Designing a minibinder against an HTH merR-type domain-containing protein from Actinomycetes

Target sequence: MRIGELARRTGATRRALLYYESHGLLPSRRTTNGYREYDEHAVRRVDNIRCLLSVGFTAEEIVGLGFLPCLESDLHAACSASAAAIARKLSAVQSTLEELTVTRDRLIALLDSATGHSVARPLRPAG

Starting binder sequence: MSLEELKKRIVEILVEMFRKGHDEDDMYDTFLDFIKANDVSEEDIKIMDEMVDKLIEALKEERNQ

Structure prediction before any mutation:
């Protein structure tokens, strides 16, 4: 398939596809006329790259954490190393969520003090 | 090359390709190679990509009139 069909089938922009190529994430072959050509595996490869980026992996992490052998397969079926990397990302996201929750509660308290109105959620029980 | 020089040059190339009967995929592929060959910055790629999309749509509309 050509670059336009790959973009349409995956929802990736052509700029994104160039970005993936430049980082070694998306190989292509060249026709005799010198134009890019992609095989049937490229759709899944791009879909998997976009999935990993959407949950917060960077292109460098995708390369460095061992996802490359898995990108043309179902991620859940292909690589135990991907499971470990996903678990670490989940743990990092959960920690960030906890920090943001604390920050939100502090902002509510500051706003409450500044306006004289309570916008805080119910206080947690002691202990 | 300045961003304006890059824009001018790629427009000339793509218009010529269109007039010779090249399809969109050939033109977009040539654009990507142009970006690589000229080490175009990420910021400028975004600008040029939007311009190229508009150019190709305009060329297609002109042919249909």
């Amino acid at each position: 398939m050509r670059i336009g069909e790959l973009a349409r089938r995956t929802g990736a922009t052509r700029r994104a596809l160039l970005y993936y190529e430049s980082h070694g994430l998306l190989p292509s072959r060249r026709t005799t006329n010198g134009y890019r050509e992609y095989d049937e595996h490229a759709v899944r490869r791009v879909d998997n790259i976009r999935c990993l980026l959407s949950v917060g992996f960077t292109a460098e992490e995708i390369v460095g954490l061992g996802f490359l052998p898995c990108l043309e397969s179902d991620l859940h079926a292909a690589c135990s190393a991907s499971a470990a990397a996903i678990a670490r990302k989940l743990s990092a996201v959960q920690s960030t969520l906890e920090e943001l929750t604390v920050t939100r509660d502090r902002l509510i308290a500051l706003l409450d003090s500044a306006t004289g109105h309570s916008v805080a959620r119910p206080l947690r029980p002691a202990g | 090359m300045s961003l304006e020089e890059l824009k001018k040059r790629i427009v000339e190339i793509l218009v010529e390709m269109f007039r010779k009967g090249h399809d969109e995929d050939d033109m977009y592929d040539t654009f990507l190679d142009f970006i690589k060959a000229n080490d175009v910055s990420e910021e400028d790629i975004k600008i040029m990509d939007e311009m190229v999309d508009k150019l190709i749509e305009a060329l297609k509309e002109e042919r249909n009139q």

All structures and binding effects described here were predicted by computation, not measured in a laboratory.

Mutant 1. Three edits were made in the binder's second helix: Asp29 to Tyr, Asp33 to Tyr and Lys36 to Gln. Both aspartates had formed salt bridges with target Arg30 and Arg36, and Asp29 also lay against target Tyr35 and hydrogen-bonded to the Arg36 backbone. Binder Lys36 had touched target Leu18 and paired with Glu21. The mutant was far inferior by the score, leaving the starting design as the current lead. It could not be placed reliably, probably because the target's two arginines had lost their acidic partners.

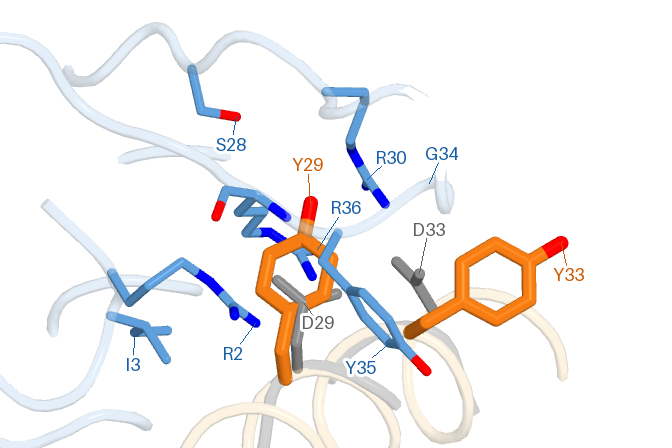
Asp29 to Tyr and Asp33 to Tyr, overlaid on the earlier pose near target Arg30, Tyr35 and Arg36, with old side chains gray, new ones orange and target residues blue. Here and below, any dashes link polar atoms that lie close in one sampled model; some don't hold up in repeat predictions, and the text doesn't count them.

Mutant 2. In the binder's third helix, Ile45 to Phe was combined with Lys46 to Pro. Ile45 had rested against target Arg15, which Lys46 only grazed. The pair was predicted to improve binding and became the current lead. Both new residues contacted Arg15, and Phe45 also reached target Leu18. The larger ring plausibly covered more nonpolar surface, though removing a positive charge near Arg15 may also have helped.

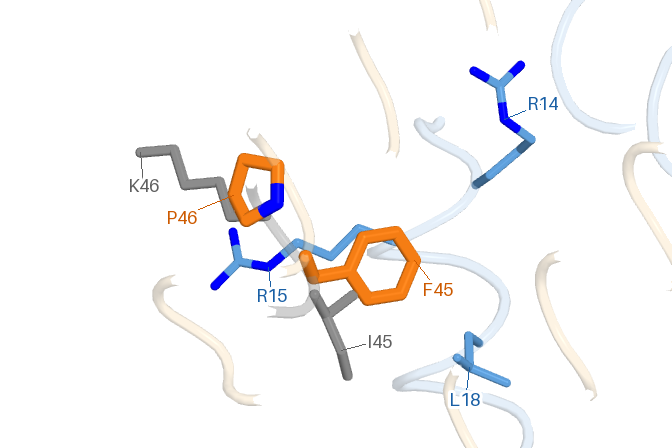
Ile45 to Phe and Lys46 to Pro, with target Arg14, Arg15 and Leu18.

Mutant 3. The edits were Glu24 to Lys and Asp29 to Glu, both in the second helix. Glu24 had no lasting target contact, whereas Asp29 bridged target Arg30 and Arg36. This was a much poorer predicted binder, with no dependable pose. Glutamate kept the charge but may have been too long for the hydrogen bonds at position 29, and lysine added positive charge near an arginine-rich surface.

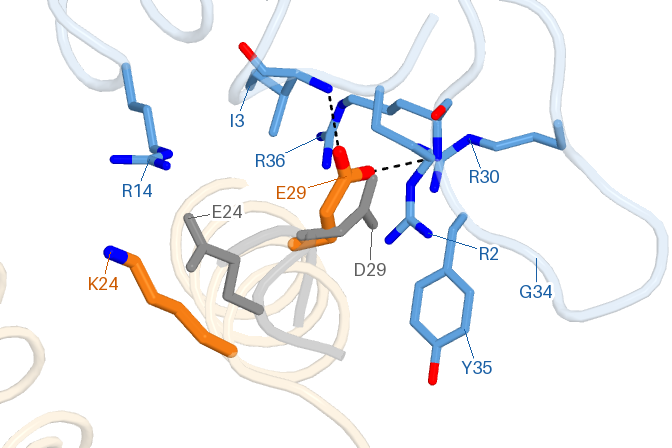
Glu24 to Lys and Asp29 to Glu, with target Arg14, Arg30, Tyr35 and Arg36.

Mutant 4. Asp29 to Asn came with Lys36 to Phe. Asp29 had held target Arg30 and Arg36; binder Lys36 sat near those like charges while contacting target Leu18 and Glu21. The edits were predicted to impair binding severely, and the binder's position became uncertain. Asparagine has roughly the shape of aspartate without its charge, so lost salt bridges, including the lysine's to Glu21, were a likely cause.

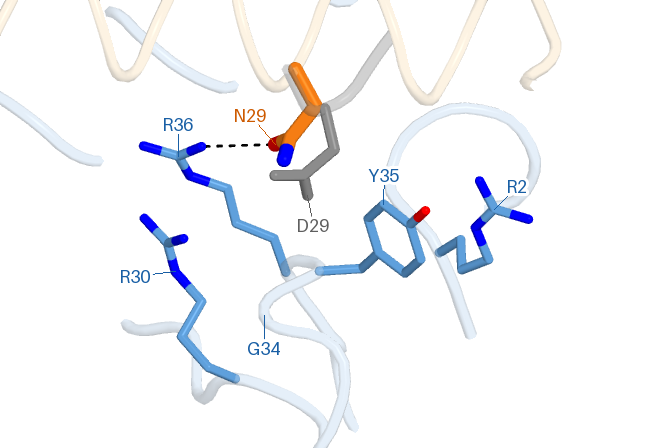
Asp29 to Asn, with target Arg30, Tyr35 and Arg36.

Mutant 5. Asp29 to Arg was paired with Leu32 to Met. One helical turn from the salt bridges of Asp29, Leu32 had nestled against target Ile3, Leu18 and Arg36. By the score, the mutant was far inferior. No trustworthy complex emerged. An arginine facing two target arginines would be expected to repel them, which could have masked any effect of the methionine.

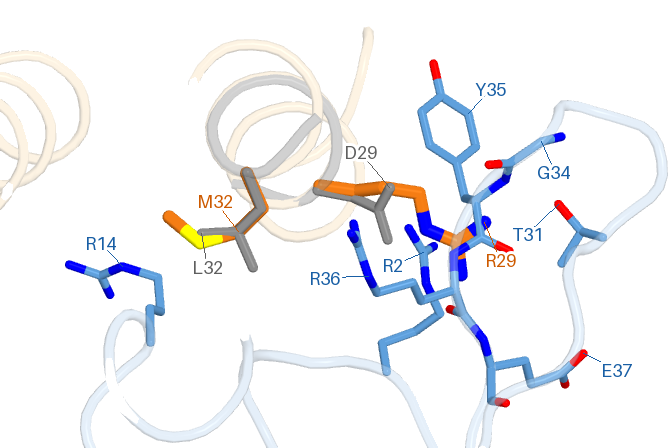
Asp29 to Arg and Leu32 to Met, overlaid on the earlier pose near target Arg2, Tyr35 and Arg36.

Mutant 6. This mutant carried Asp25 to Asn and Phe45 to Ile. Asp25, early in the second helix, had touched target Arg2 and hydrogen-bonded to the Gly4 backbone; Phe45 had covered target Arg15 and Leu18. The changes were predicted to impair binding greatly. Asn25 kept the contacts but not the charge, while Ile45 no longer reached Leu18. Either loss could have been responsible.

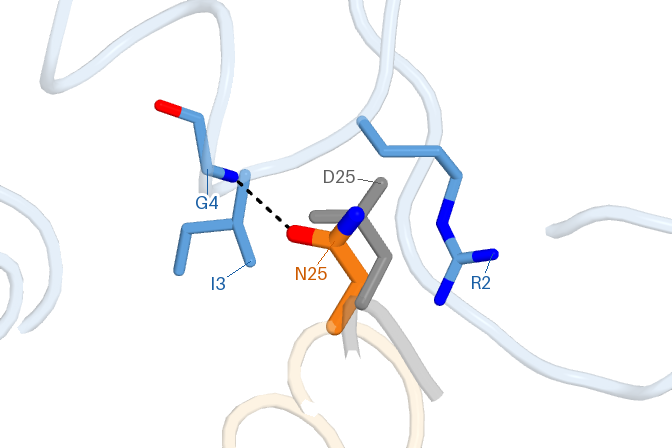
Asp25 to Asn, with target Arg2, Ile3 and Gly4.

Mutant 7. Each binder helix received an edit: Met17 to Glu, Asp33 to Ser and Asp53 to Glu. Met17 had touched target Tyr35, Asp33 had bridged Arg30 and Arg36, and Asp53 had paired with Arg14. The result was a much poorer predicted binder. Glu17 and Ser33 made no stable contacts, and the binder shifted. Glu53 still paired with target Arg14, joined by Glu24 and Asp25, but Asp29 lost target Arg30. The gains apparently could not offset the weakened hold on Arg30 and Arg36.

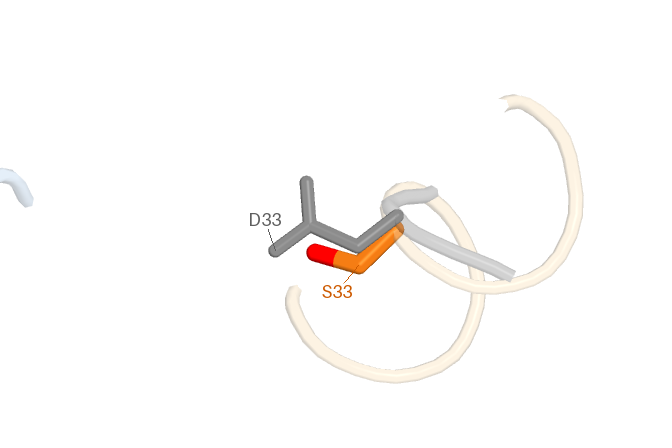
Asp33 to Ser, with the old binder overlaid on the new pose and no target residue near enough to draw.

Mutant 8. Asp49 to Ala and Glu50 to Asp altered neighbors in the third helix. Asp49 had formed a salt bridge with target Arg14, while Glu50 had no regular partner. The mutant was superior by the score and became the current lead. Ala49 lay against target Arg15, Asp50 formed a salt bridge with it, and binder Glu24 took over Arg14. Some nonpolar contacts, including binder Met17 with target Tyr35, disappeared. The rearranged charge pairs probably suited the two adjacent arginines better.

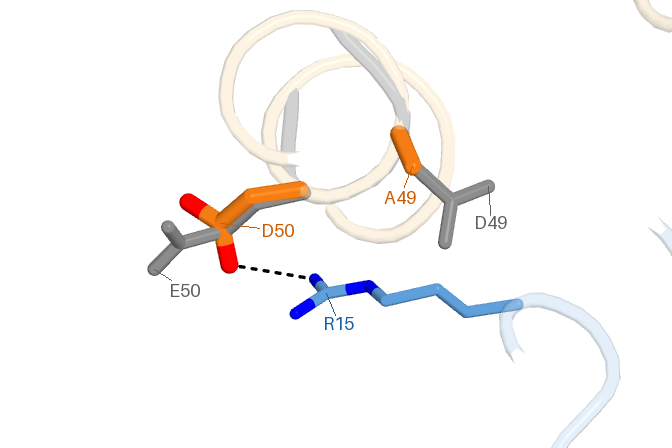
Asp49 to Ala and Glu50 to Asp beside target Arg15, with the old binder overlaid on the new pose.

Mutant 9. The edits were Glu24 to Tyr, Asp33 to Asn and Pro46 to Tyr. Glu24 had paired with target Arg14 and Asp33 with Arg30 and Arg36, while Pro46 only brushed Arg15. Together they were predicted to impair binding sharply, and no credible pose was found. Neutralizing two acids that served three arginines seemed the likeliest reason.

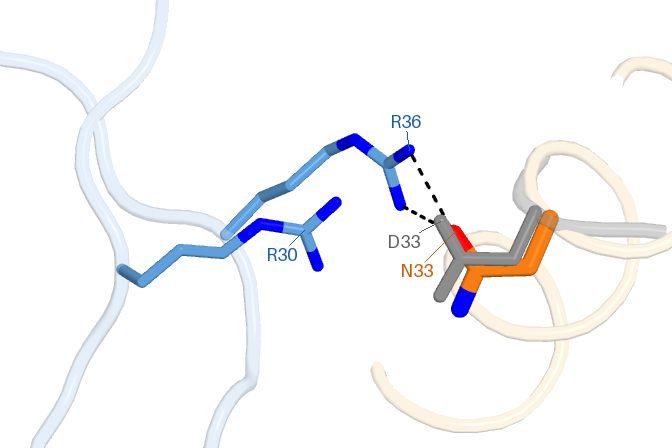
Asp33 to Asn, with target Arg30 and Arg36.

Mutant 10. Asp25 to Glu accompanied Phe45 to Val. Asp25 had fitted against target Arg2 and Ile3, hydrogen-bonding to Arg2 and the Gly4 backbone. Phe45 had spanned target Arg15, Leu18 and Tyr19. This mutant was far inferior by the score and could not be positioned with confidence. Glutamate may have overshot the backbone site, and valine was probably too small to replace the ring.

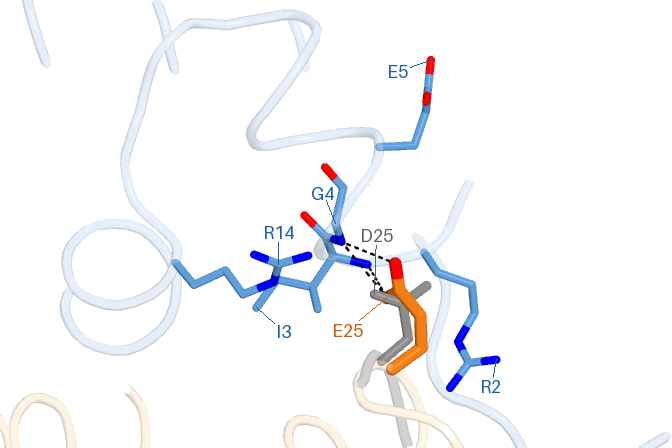
Asp25 to Glu, with target Arg2, Ile3 and Gly4.

Mutant 11. Glu24 to Phe and Asp26 to Gln changed the start of the second helix. Glu24 had paired with target Arg14; Asp26 had paired with Arg2 and touched Tyr35. A far poorer predicted binder resulted. Phe24 found no lasting partner, while Gln26 hydrogen-bonded to Tyr35. Binder Asp23 picked up Arg2, but Asp25 lost its hydrogen bond there. The new contacts apparently did not repay the two original salt bridges.

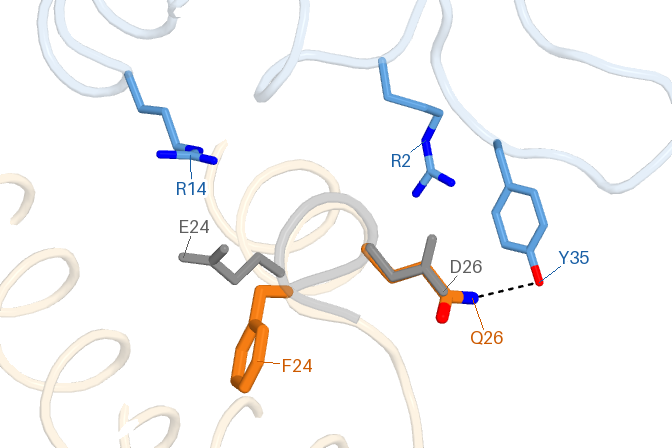
Glu24 to Phe and Asp26 to Gln, with target Arg2, Arg14 and Tyr35.

Mutant 12. Val11 to Thr, in the first helix, was combined with Ile56 to Ala, in the third. Neither residue had consistently touched the target. The mutant was about equal by the score, and the current lead stayed in place. The new side chains also stayed clear of the target, which probably explained the tolerance.

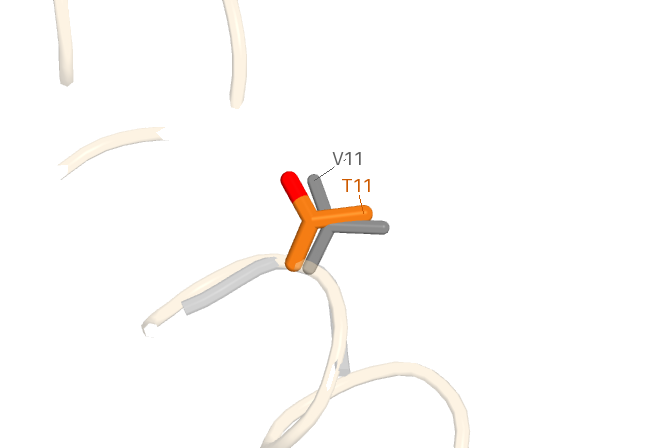
Val11 to Thr, with no target residue near enough to draw.

Mutant 13. The edits were Glu24 to Asp, Asp26 to Glu and Glu42 to Lys. The first two residues had paired with target Arg14 and Arg2, respectively. Glu42, in the third helix, had hydrogen-bonded to target Tyr19 and His23, close to the like charge of Glu60. The combination was predicted to impair binding greatly. Lys42 gained a salt bridge to Glu60 but gave up both hydrogen bonds. Asp24 and Glu26 lost their salt bridges, although binder Asp23 and Asp25 paired with Arg2. Side-chain length thus seemed to matter even with charge preserved.

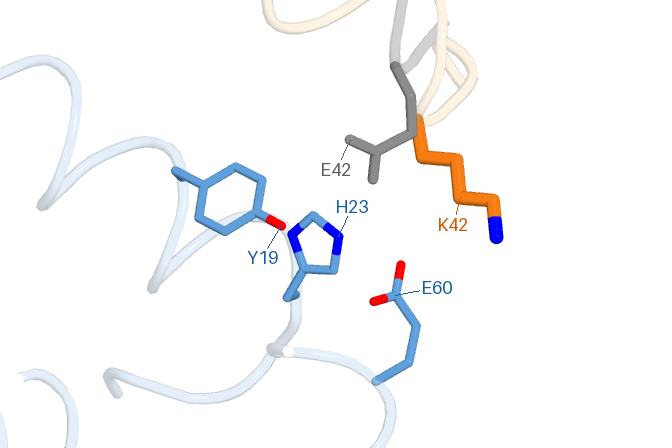
Glu42 to Lys, with target Tyr19, His23 and Glu60.

Mutant 14. Glu24 to Ala, Asp29 to Gly and Phe45 to Asn were made together. Glu24 had engaged target Arg14, Asp29 the strand residues Arg30, Tyr35 and Arg36, and Phe45 the helical residues Arg15, Leu18 and Tyr19. By the score, this mutant was vastly inferior. Its placement was unreliable, presumably because three anchors were removed at once; glycine may also have loosened the helix.

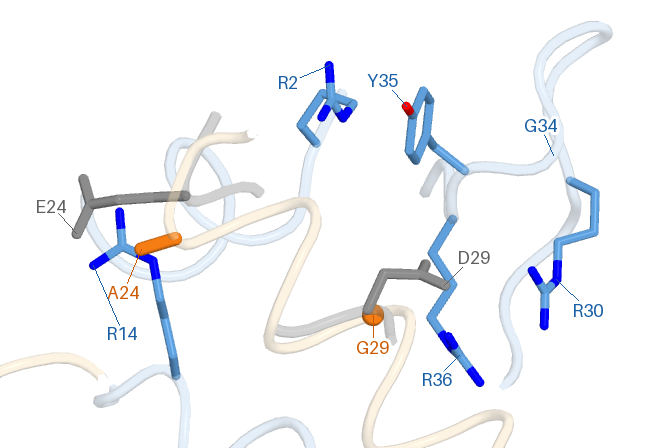
Glu24 to Ala and Asp29 to Gly, with target Arg14, Arg30, Tyr35 and Arg36.

Mutant 15. Asp33 to Gly was paired with Glu42 to Val. Asp33 had bridged target Arg30 and Arg36, and Glu42 had hydrogen-bonded to target Tyr19 and His23. This was a much poorer predicted binder, without a well-defined pose. Neither replacement had a polar side chain, so both sets of interactions were probably lost.

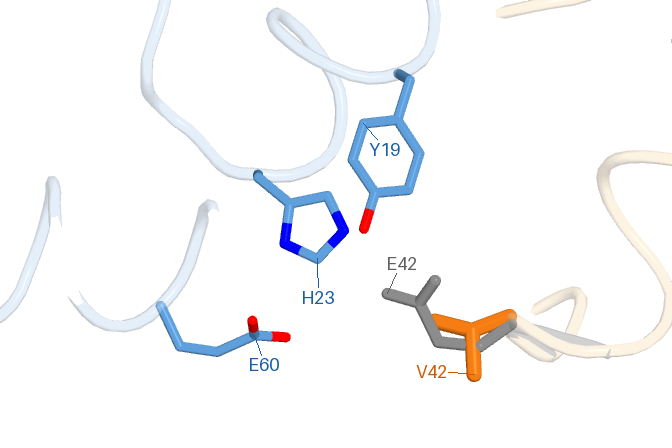
Glu42 to Val, overlaid on the earlier pose near target Tyr19, His23 and Glu60.

Mutant 16. The third helix received Glu42 to Asp, Pro46 to His and Asp53 to Glu. Glu42 had hydrogen-bonded to target Tyr19 and His23, Pro46 had skimmed Arg15, and Asp53 had formed a salt bridge with Arg15. These edits were predicted to improve binding, and the mutant became the current lead. Asp42 kept both hydrogen bonds, His46 settled against Tyr19, and Glu53 lay against Arg15 without the salt bridge. Added contact with Tyr19 or relief of proline strain in the helix may have helped, but no edit was tested alone.

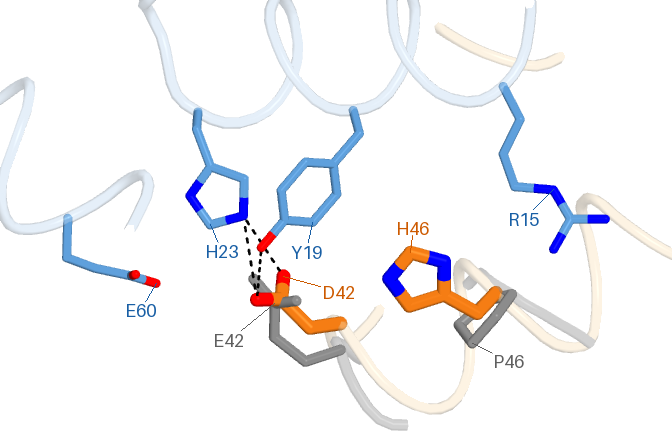
Glu42 to Asp and Pro46 to His, with target Arg15, Tyr19, His23 and Glu60.

Mutant 17. Leu32 to Thr came with Glu53 to Asp. Leu32 had touched target Leu18, Glu21, Ser22 and Arg36, and Glu53 had leaned on Arg15. The mutant was far inferior by the score. Asp53 regained the salt bridge to Arg15, but Thr32 lost Leu18 and Ser22. The smaller, more polar threonine probably left a gap in the middle of the interface.

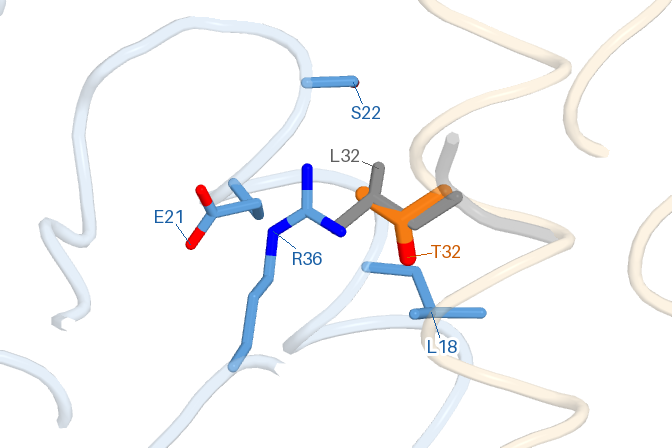
Leu32 to Thr, with target Leu18, Glu21, Ser22 and Arg36.

Mutant 18. The edits were Asp25 to Leu and Ala49 to Ser. Asp25 had hydrogen-bonded to target Arg2 and the Gly4 backbone, and Ala49 had sat against target Arg15. They were predicted to impair binding severely, and no convincing pose remained. Leucine's side chain could not accept the hydrogen bond from Gly4, a plausible cause, though serine may have contributed.

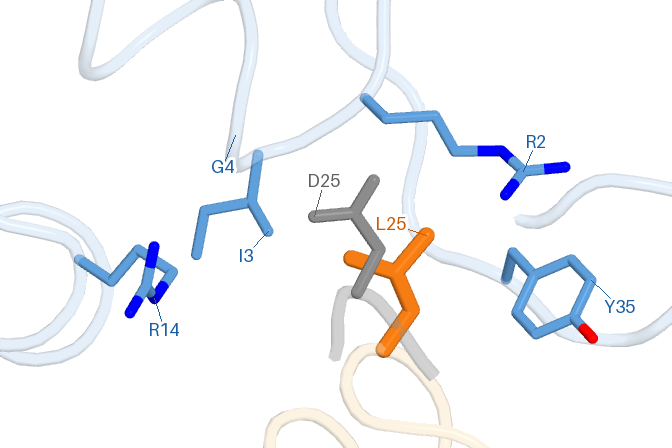
Asp25 to Leu, with target Arg2, Ile3 and Gly4.

Mutant 16 was the best design overall, a far better predicted binder than the start, with a confidently modelled interface. It carried Glu42 to Asp, Ile45 to Phe, Lys46 to His, Asp49 to Ala, Glu50 to Asp and Asp53 to Glu, all in the third helix.

Final binder sequence: MSLEELKKRIVEILVEMFRKGHDEDDMYDTFLDFIKANDVSDEDFHIMADMVEKLIEALKEERNQ

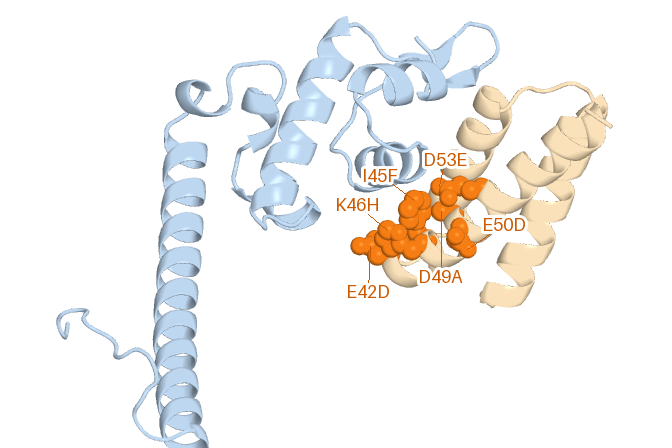
The final complex, with the target pale blue, the binder pale orange and side chains that differ from the start as orange spheres.

The predictions favored an acidic second helix facing the target's arginines: binder Asp29 and Asp33 for Arg30 and Arg36, Asp26 for Arg2, Glu24 for Arg14, and Asp25 for the Gly4 backbone. They also favored large nonpolar side chains, binder Leu32 and Phe45, over target Leu18. Along the third helix, the preferred set was a carboxylate at 42 for target Tyr19 and His23, histidine at 46 against Tyr19, and Ala49, Asp50 and Glu53 around target Arg15.

Because edits always came in groups, these preferences were inferred from combinations. On that evidence, the changes to avoid were neutralizing or reversing the second helix's interface acids, swapping aspartate and glutamate there, shrinking Leu32 or Phe45, and trading the hydrogen bonds at 42 for a salt bridge to target Glu60.